Nanobody design against a helix-turn-helix protein

The binder covers a largely helical surface of the helix-turn-helix type 11 domain-containing protein from Alphaproteobacteria, where a row of glutamates lies beside a small nonpolar patch.

Target sequence: MPYDRSAAISERHETLLELIESGGRSAAALAEAVGVSQPTINRDLSYLRKKGHAIKARRLPVGWAYELDGSKRSRSTAAGKRA

Starting nanobody (VHH): EVQLVESGGGLVQPGGSLRLSCAASGFTISSYSMSWVRQAPGKGLEWIGRIVRRGSTFYNPSLKSLVTISRDNSKNTLYLQMNSLRAEDTATYYCARFNPSLLSYGFNRLAGIDYWGQGTTVTVSS

Predicted starting complex, target first:
Amino acid sequence: MPYDRSAAISERHETLLELIESGGRSAAALAEAVGVSQPTINRDLSYLRKKGHAIKARRLPVGWAYELDGSKRSRSTAAGKRA
Amino acid sequence: EVQLVESGGGLVQPGGSLRLSCAASGFTISSYSMSWVRQAPGKGLEWIGRIVRRGSTFYNPSLKSLVTISRDNSKNTLYLQMNSLRAEDTATYYCARFNPSLLSYGFNRLAGIDYWGQGTTVTVSS
């Protein structure tokens, strides 16, 4: 049984999420960093989106790069609001 | 400044158990994936396992039934529980921090590490 492959796939998915959170990488760059094919990355991205991760693509000069749609608590308190 | 300080090593008899600690300072431990790695005398580095930011754990398959990685965020500390120790588990044990910004080519469980602890030594001997 390919038990080790299943755990390896799960670990790859977590690594992918961390790479995507750091931003700035295309599908090709993600594939290189993880050491898998680009079709594998595309399947991983589809799977992770289906699981509810807010993965979005952003246009760059050399193509699309993936990032997490950060729920910016950047101003979680909206400190400037007097509101 | 980032620091990782391992502790809890020592002499243990075969079949015994030991819990190692890695105290982190200069960063929040739950904000990074963290690994345990060991090096037996005269051998290369052997990855033991990883706890990712979301809390999931992944282990070297040959060690999976013998080790457990956990963390205590209130103490900013990573742990490695080891059971059923044997002589071949004699090694220096290191904790390590993964920085995804450093990963450029090929997944390697030891790639992307930006900080290592100094290590704590475990000797398994009768």
């Amino acid at each position: 049984m390919p038990y080790d492959r299943s755990a390896a796939i799960s670990e790859r998915h977590e690594t992918l999420l961390e790479l995507i959170e750091s931003g700035g990488r295309s599908a090709a760059a993600l594939a290189e960093a993880v050491g898998v094919s680009q079709p594998t990355i595309n399947r991983d991205l589809s799977y992770l989106r289906k699981k509810g991760h807010a993965i979005k693509a952003r246009r760059l000069p050399v193509g699309w790069a993936y990032e997490l749609d950060g729920s910016k608590r950047s101003r979680s308190t909206a400190a400037g609001k007097r509101a | 400044e980032v620091q990782l300080v391992e502790s809890g090593g020592g002499l243990v008899q075969p079949g015994g158990s030991l819990r190692l600690s890695c105290a982190a300072s200069g960063f929040t431990i739950s904000s990074y994936s963290m690994s345990w790695v060991r090096q037996a005398p005269g051998k290369g580095l052997e990855w033991i396992g990883r706890i990712v930011r979301r809390g999931s754990t992944f282990y070297n398959p040959s060690l999976k039934s013998l080790v457990t990685i956990s963390r205590d965020n209130s103490k900013n500390t990573l742990y490695l529980q080891m059971n059923s120790l044997r002589a071949e588990d004699t090694a220096t044990y290191y904790c390590a921090r993964f920085n995804p910004s450093l990963l450029s080519y090929g997944f390697n469980r030891l790639a992307g590490i930006d900080y290592w602890g100094q290590g704590t030594t475990v000797t398994v001997s009768s």

Residues are numbered sequentially along each chain, without an antibody numbering scheme. Initially, the binder's CDR2 loop faces target Glu11, Glu14 and Glu18, while CDR3 reaches across to target Ala33 and Val34. All structures and binding effects here are computed rather than measured. Each variant mutates the reference, the best binder so far, and is compared with it.

Problem 1. Could F58Y, F98H and L103F together raise affinity? Solution. No, predicted binding falls. In the reference, binder Phe58 rests against target Ser10, Glu11 and Glu14, binder Phe98 against target Glu18, and binder Leu103 against target Leu19 and Ala33. The variant cannot be placed reliably, so contacts do not explain the loss.

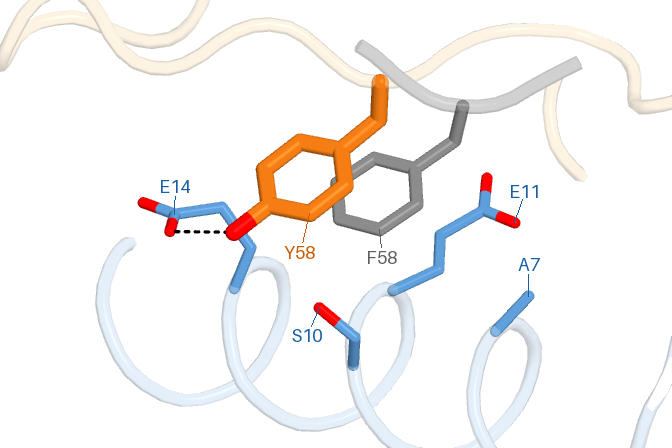
F58Y near target Ser10, Glu11 and Glu14, with the old side chain gray, the new orange and target residues blue. Only one of the repeated predictions is pictured each time, with dashes for its possible hydrogen bonds; the text follows the consensus of the predictions, so the two can differ.

Problem 2. Is F107I better, worse or the same as the reference? Solution. About the same in prediction, so it is set aside. Isoleucine keeps the ring's contacts with target Thr15 and Val34 and adds target Arg12. The backbone hydrogen bond to target Ala33 passes to binder Gly106. An aromatic ring seems unnecessary here.

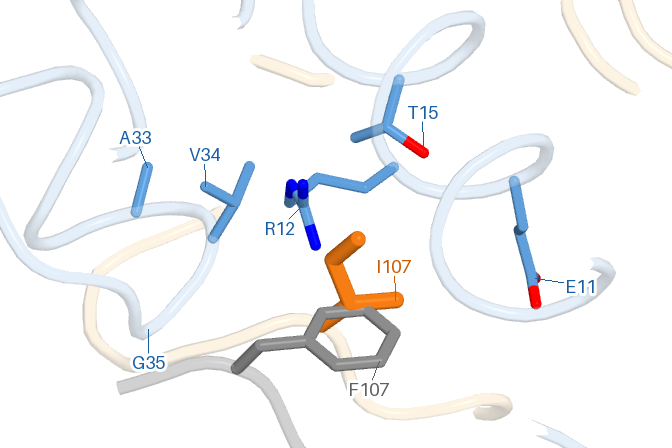
F107I beside target Arg12, Thr15, Ala33 and Val34.

Problem 3. Does V52A impair binding? Solution. No, modelled binding stays level, and the reference stands. Alanine in CDR2 still touches target Glu14. Elsewhere, binder Ser101 gains hydrogen bonds to target Ser22 and Arg25, perhaps offsetting other contacts lost at target Glu18 and Arg25.

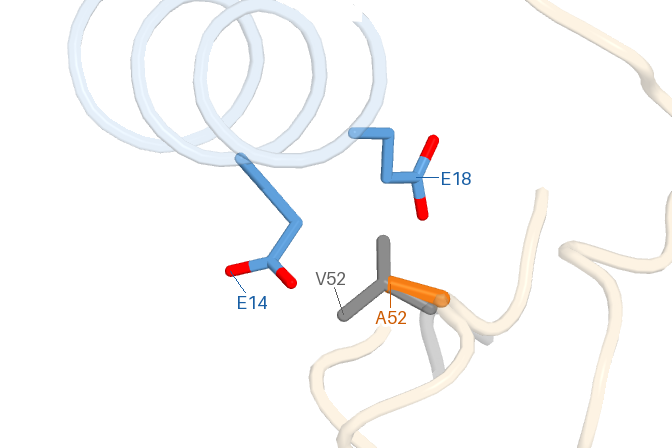
V52A beside target Glu14 and Glu18.

Problem 4. Could R109H strengthen binding? Solution. Yes, predicted binding improves greatly, and this becomes the reference. In CDR3, arginine's salt bridge to target Glu11 gives way to a hydrogen bond and close packing. New hydrogen bonds also link binder Arg53 to target Glu18 and binder Gly106 to target Ala33. The compact ring may let the loops settle more snugly.

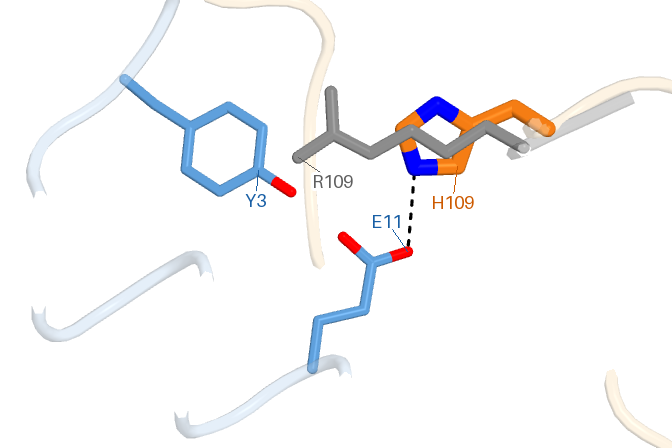
R109H near target Tyr3 and Glu11.

Problem 5. How does R53T with F107I compare with the reference? Solution. It is predicted to bind better, and both mutations carry forward. Threonine in CDR2 gives up a salt bridge to target Glu21 but still holds target Glu18. Isoleucine nestles against target Glu11, Arg12, Thr15 and Val34, and binder Ser101 gains a hydrogen bond to target Arg25. F107I alone is neutral on an earlier reference, so the gain may involve R53T or the combination.

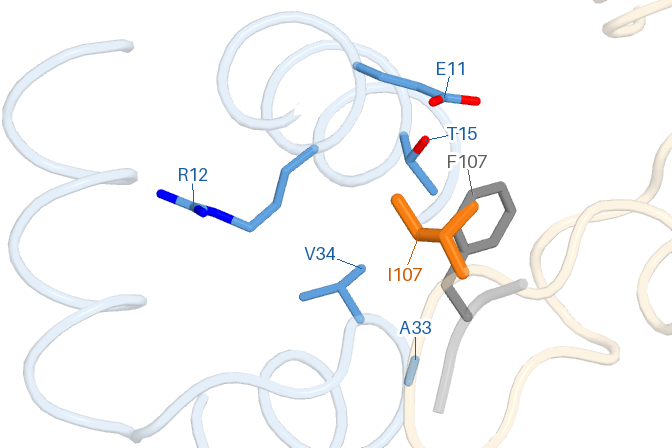
F107I among target Glu11, Arg12, Thr15 and Val34.

Problem 6. Does V52A weaken this reference? Solution. No, computed binding is essentially unchanged, and valine stays. Either side chain reaches target Glu14, suggesting that valine's extra methyl groups add little.

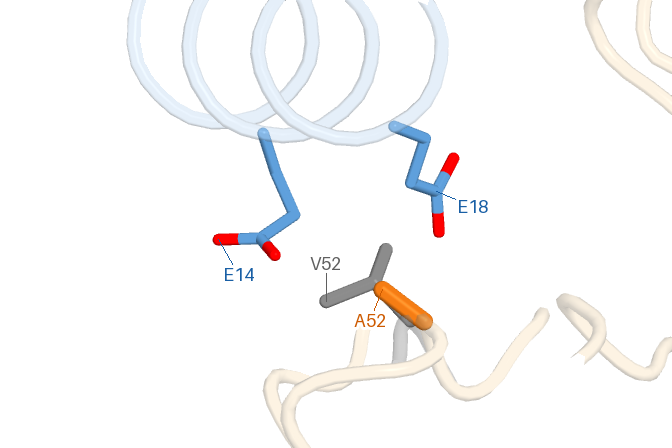
V52A near target Glu14 and Glu18.

Problem 7. Could F58N with H109Y boost affinity? Solution. No, expected binding drops sharply, and no dependable pose emerges. Asparagine removes the CDR2 ring covering target Ser10, Glu11 and Glu14, while tyrosine enlarges the side chain facing target Glu11. Either could be responsible.

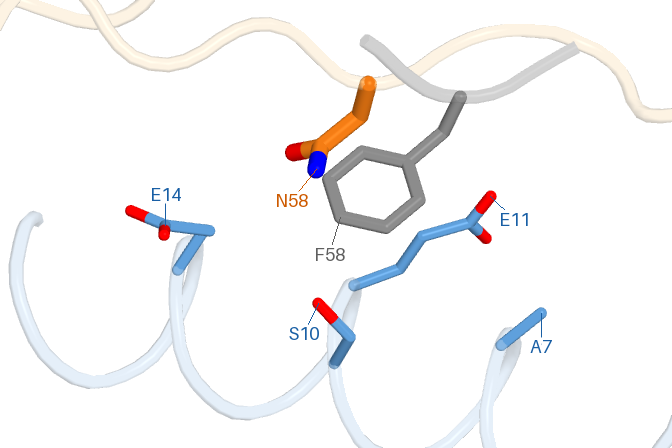
F58N near target Ser10, Glu11 and Glu14.

Problem 8. Is V52N with P100V better, worse or the same? Solution. Far worse, by prediction. Asparagine hydrogen-bonds to target Glu14, and valine in CDR3 touches target Glu18 and Leu19, but binder Thr53 loses its hold on target Glu18. That loss, or the loss of proline's rigidity, may outweigh the new contacts.

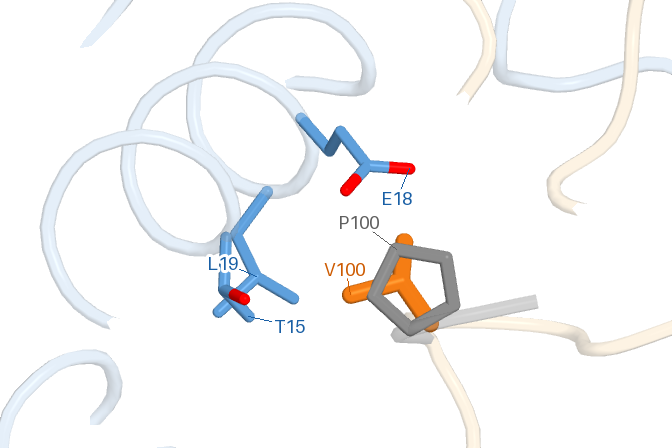
P100V beside target Thr15, Glu18 and Leu19.

Problem 9. Does S101W impair binding? Solution. Yes, modelled binding weakens. Tryptophan in CDR3 lies against target Ser22 and Arg25 and hydrogen-bonds to the former, but serine's bond to target Arg25 disappears. The small polar contact may suit this spot better than added bulk.

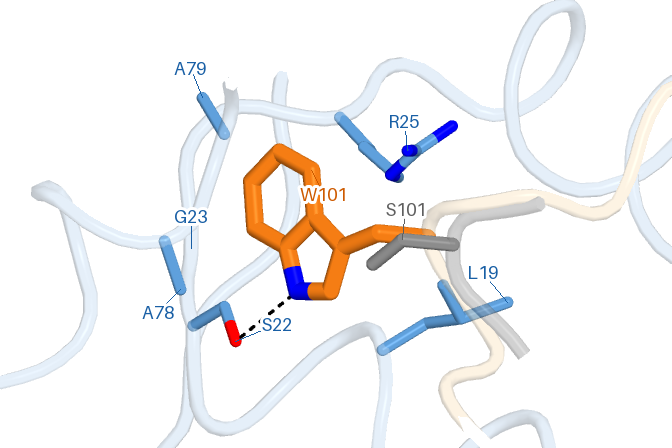
S101W near target Leu19, Ser22 and Arg25.

Problem 10. Could S101Y, L103D and H109K improve binding? Solution. No, predicted binding is much poorer, with no trustworthy pose. These CDR3 mutations replace the partners of target Arg25, Ala33 and Glu11, respectively. Putting a charge beside nonpolar alanine may be costly, but the effects cannot be separated.

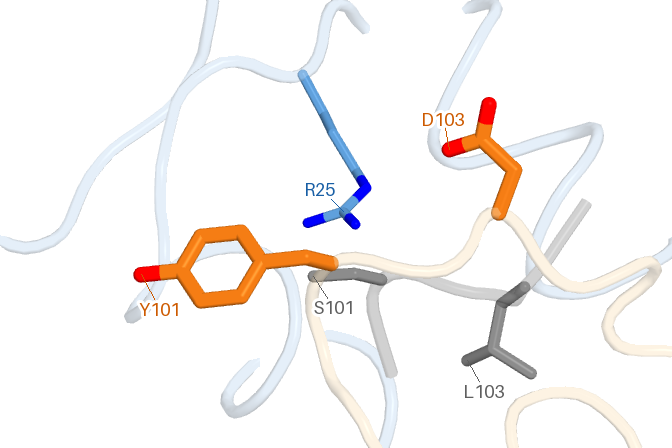
S101Y and L103D with target Arg25, the old binder overlaid on the new pose.

Problem 11. How does the V52R, S101L and H109K variant compare? Solution. It is expected to bind far worse. Positive charges might seem suited to target Glu14 and Glu11, but leucine cannot reproduce serine's side-chain hydrogen bonding at target Arg25, and lysine lacks histidine's ring. The placement is too uncertain to identify a cause.

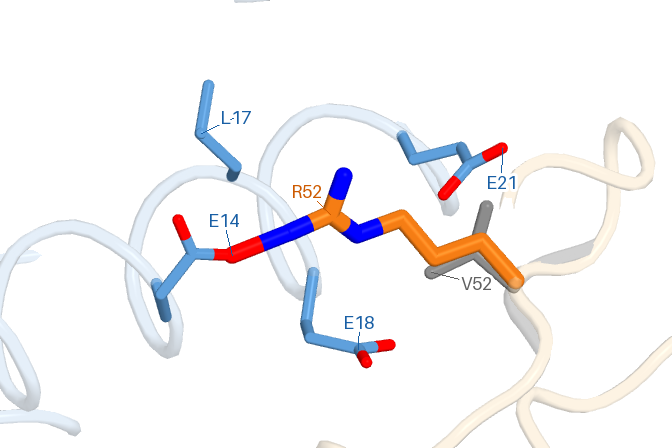
V52R near target Glu14, Leu17, Glu18 and Glu21, the old binder overlaid on the new pose.

Problem 12. Does I107V weaken binding? Solution. Yes, computed binding declines. Valine keeps target Thr15 and Val34 but no longer reaches target Glu11 and Arg12. Isoleucine's extra carbon apparently helps fill this space.

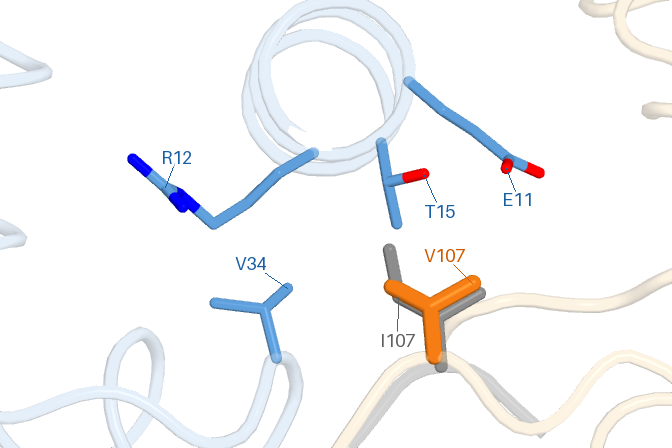
I107V with target Glu11, Arg12, Thr15 and Val34.

Problem 13. Could V52F with L103I raise affinity? Solution. No, predicted affinity falls steeply. Phenylalanine spreads across target Glu11, Glu14, Thr15 and Glu18, the binder shifts, and its Arg50 loses bonds to target Glu11 and Thr15. Isoleucine also forfeits leucine's contact with target Ala33. Crowding by the ring is one plausible cause.

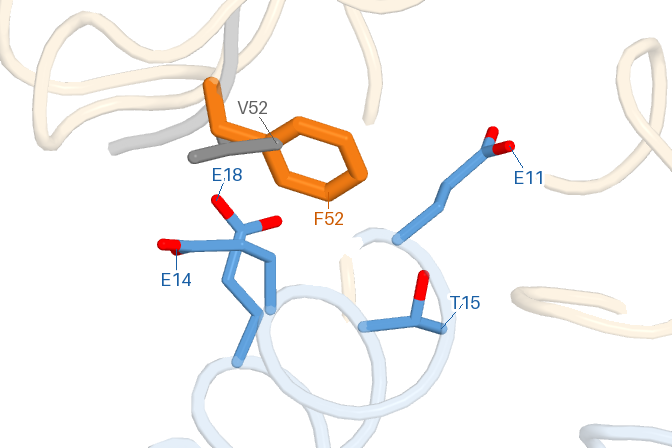
V52F against target Glu11, Glu14, Thr15 and Glu18.

Problem 14. Is S33P with L103S better, worse or the same? Solution. Far worse in the model, which finds no convincing arrangement. Binder Ser33 only grazes target Glu18, but proline could distort CDR1. Serine at binder position 103 removes the nonpolar side chain that meets target Ala33, which could also matter.

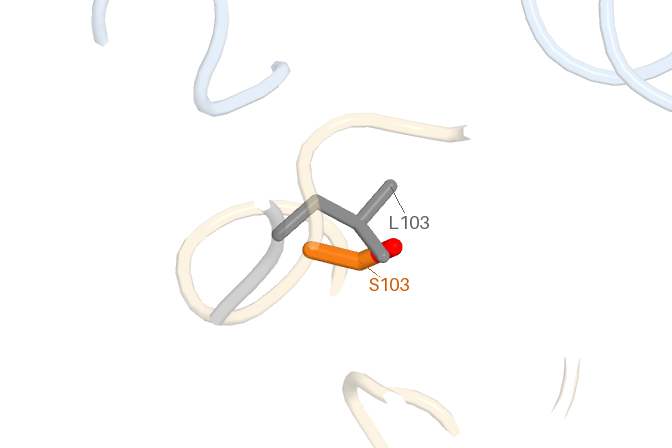
L103S, the old binder overlaid on the new pose, with no target residue near enough to draw.

Problem 15. Does V52A with H109E impair binding? Solution. Yes, predicted binding suffers greatly. Alanine still touches target Glu14, but glutamate replaces histidine's hydrogen bond with a negative charge beside target Glu11. Since V52A alone is neutral on this reference, H109E is the likely cause, presumably through repulsion.

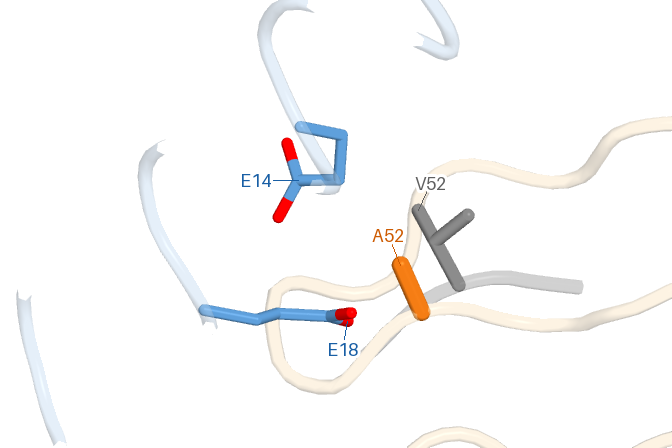
V52A alongside target Glu14 and Glu18.

Problem 16. Could S104K, Y105G and G112A strengthen binding? Solution. Yes, modelled binding improves, and this becomes the reference. In CDR3, binder Gly105 keeps the backbone hydrogen bond to target Glu32 and adds another. Binder Lys104 only brushes target Glu32 and Ala33, and binder Ala112 makes no lasting contact. Glycine's flexibility or lysine's charge may help, though no mutation is isolated.

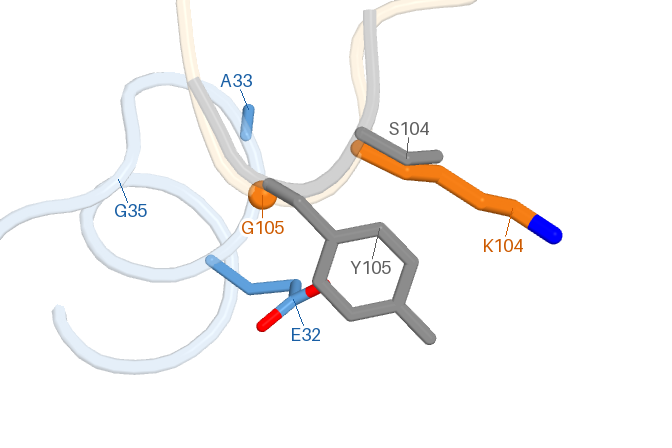
Y105G and S104K near target Glu32, Ala33 and Gly35.

Problem 17. How does Y32F compare with the reference? Solution. Predicted binding is about the same, so tyrosine stays. Removing this CDR1 hydroxyl loses only a glancing contact with target Ser76, which seems to matter little.

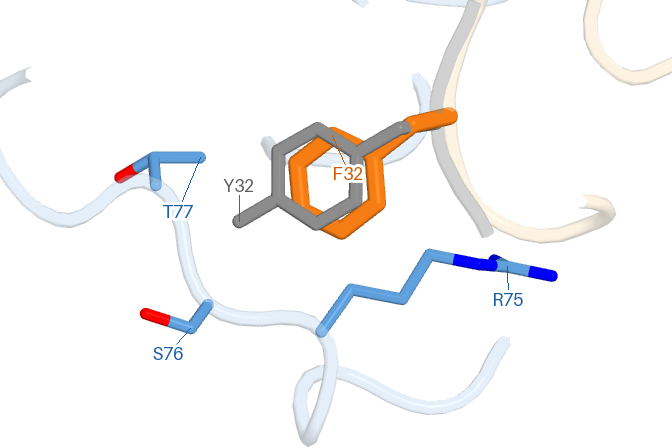
Y32F near target Arg75, Ser76 and Thr77.

Problem 18. Do V52W, F58M and I107L impair binding? Solution. Yes, computed binding is far weaker. Leucine preserves isoleucine's contacts, but methionine retains only target Glu11. Tryptophan spreads along the target helix, the pose moves, and binder Arg50 loses its bonds to target Thr15 and Glu18. The resemblance to the variant containing V52F suggests crowding, without proving it.

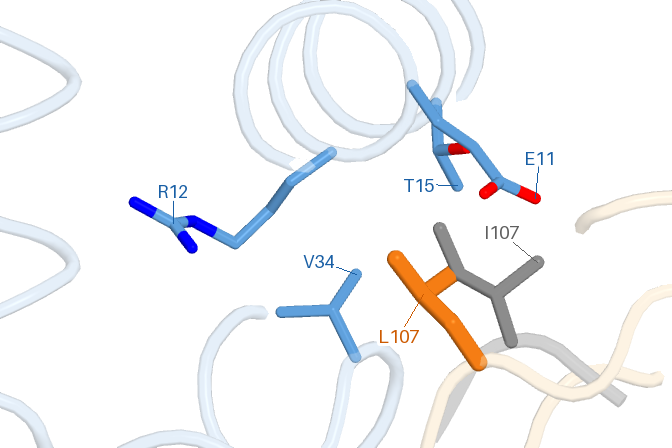
I107L among target Glu11, Arg12, Thr15 and Val34.

The best design overall is variant 16, carrying R53T, S104K, Y105G, F107I, R109H and G112A. It is predicted to bind far better than the start, with moderate confidence in its modelled interface.

Final sequence: EVQLVESGGGLVQPGGSLRLSCAASGFTISSYSMSWVRQAPGKGLEWIGRIVTRGSTFYNPSLKSLVTISRDNSKNTLYLQMNSLRAEDTATYYCARFNPSLLKGGINHLAAIDYWGQGTTVTVSS

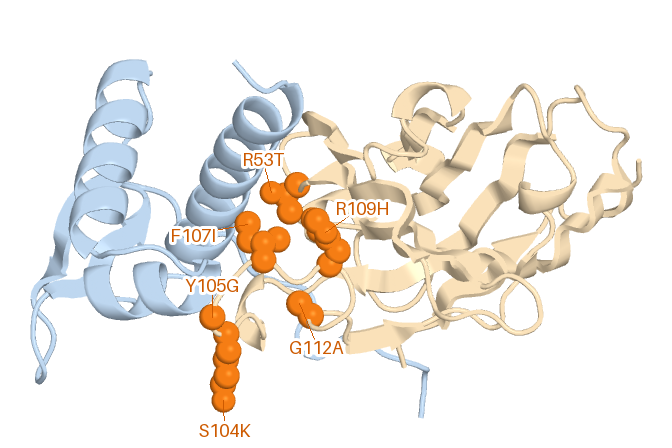
The final complex, with the target pale blue, the binder pale orange and side chains that differ from the start as orange spheres.

Along the target's acidic helix, the predictions favor a mix of charged and compact polar partners. Binder Arg50 forms salt bridges with target Glu11 and Glu18, and binder Arg54 with target Glu14. Binder Thr53 hydrogen-bonds to target Glu18, and binder His109, the clearest individual gain, to target Glu11. Packing comes from the binder's aromatic Phe58, a small valine or alanine at 52, and nonpolar Pro100, Leu103 and Ile107. Small polar Ser101 on the binder suits target Arg25, while its glycines at 105 and 106 bond to the backbone of target Glu32 and Ala33.

The predictions argue against an acid at binder position 109, tryptophan at 101 and shortening 107 to valine. Less certainly, because these mutations come only in combinations, they also disfavor bulky side chains at 52 and replacing Phe58 or Leu103.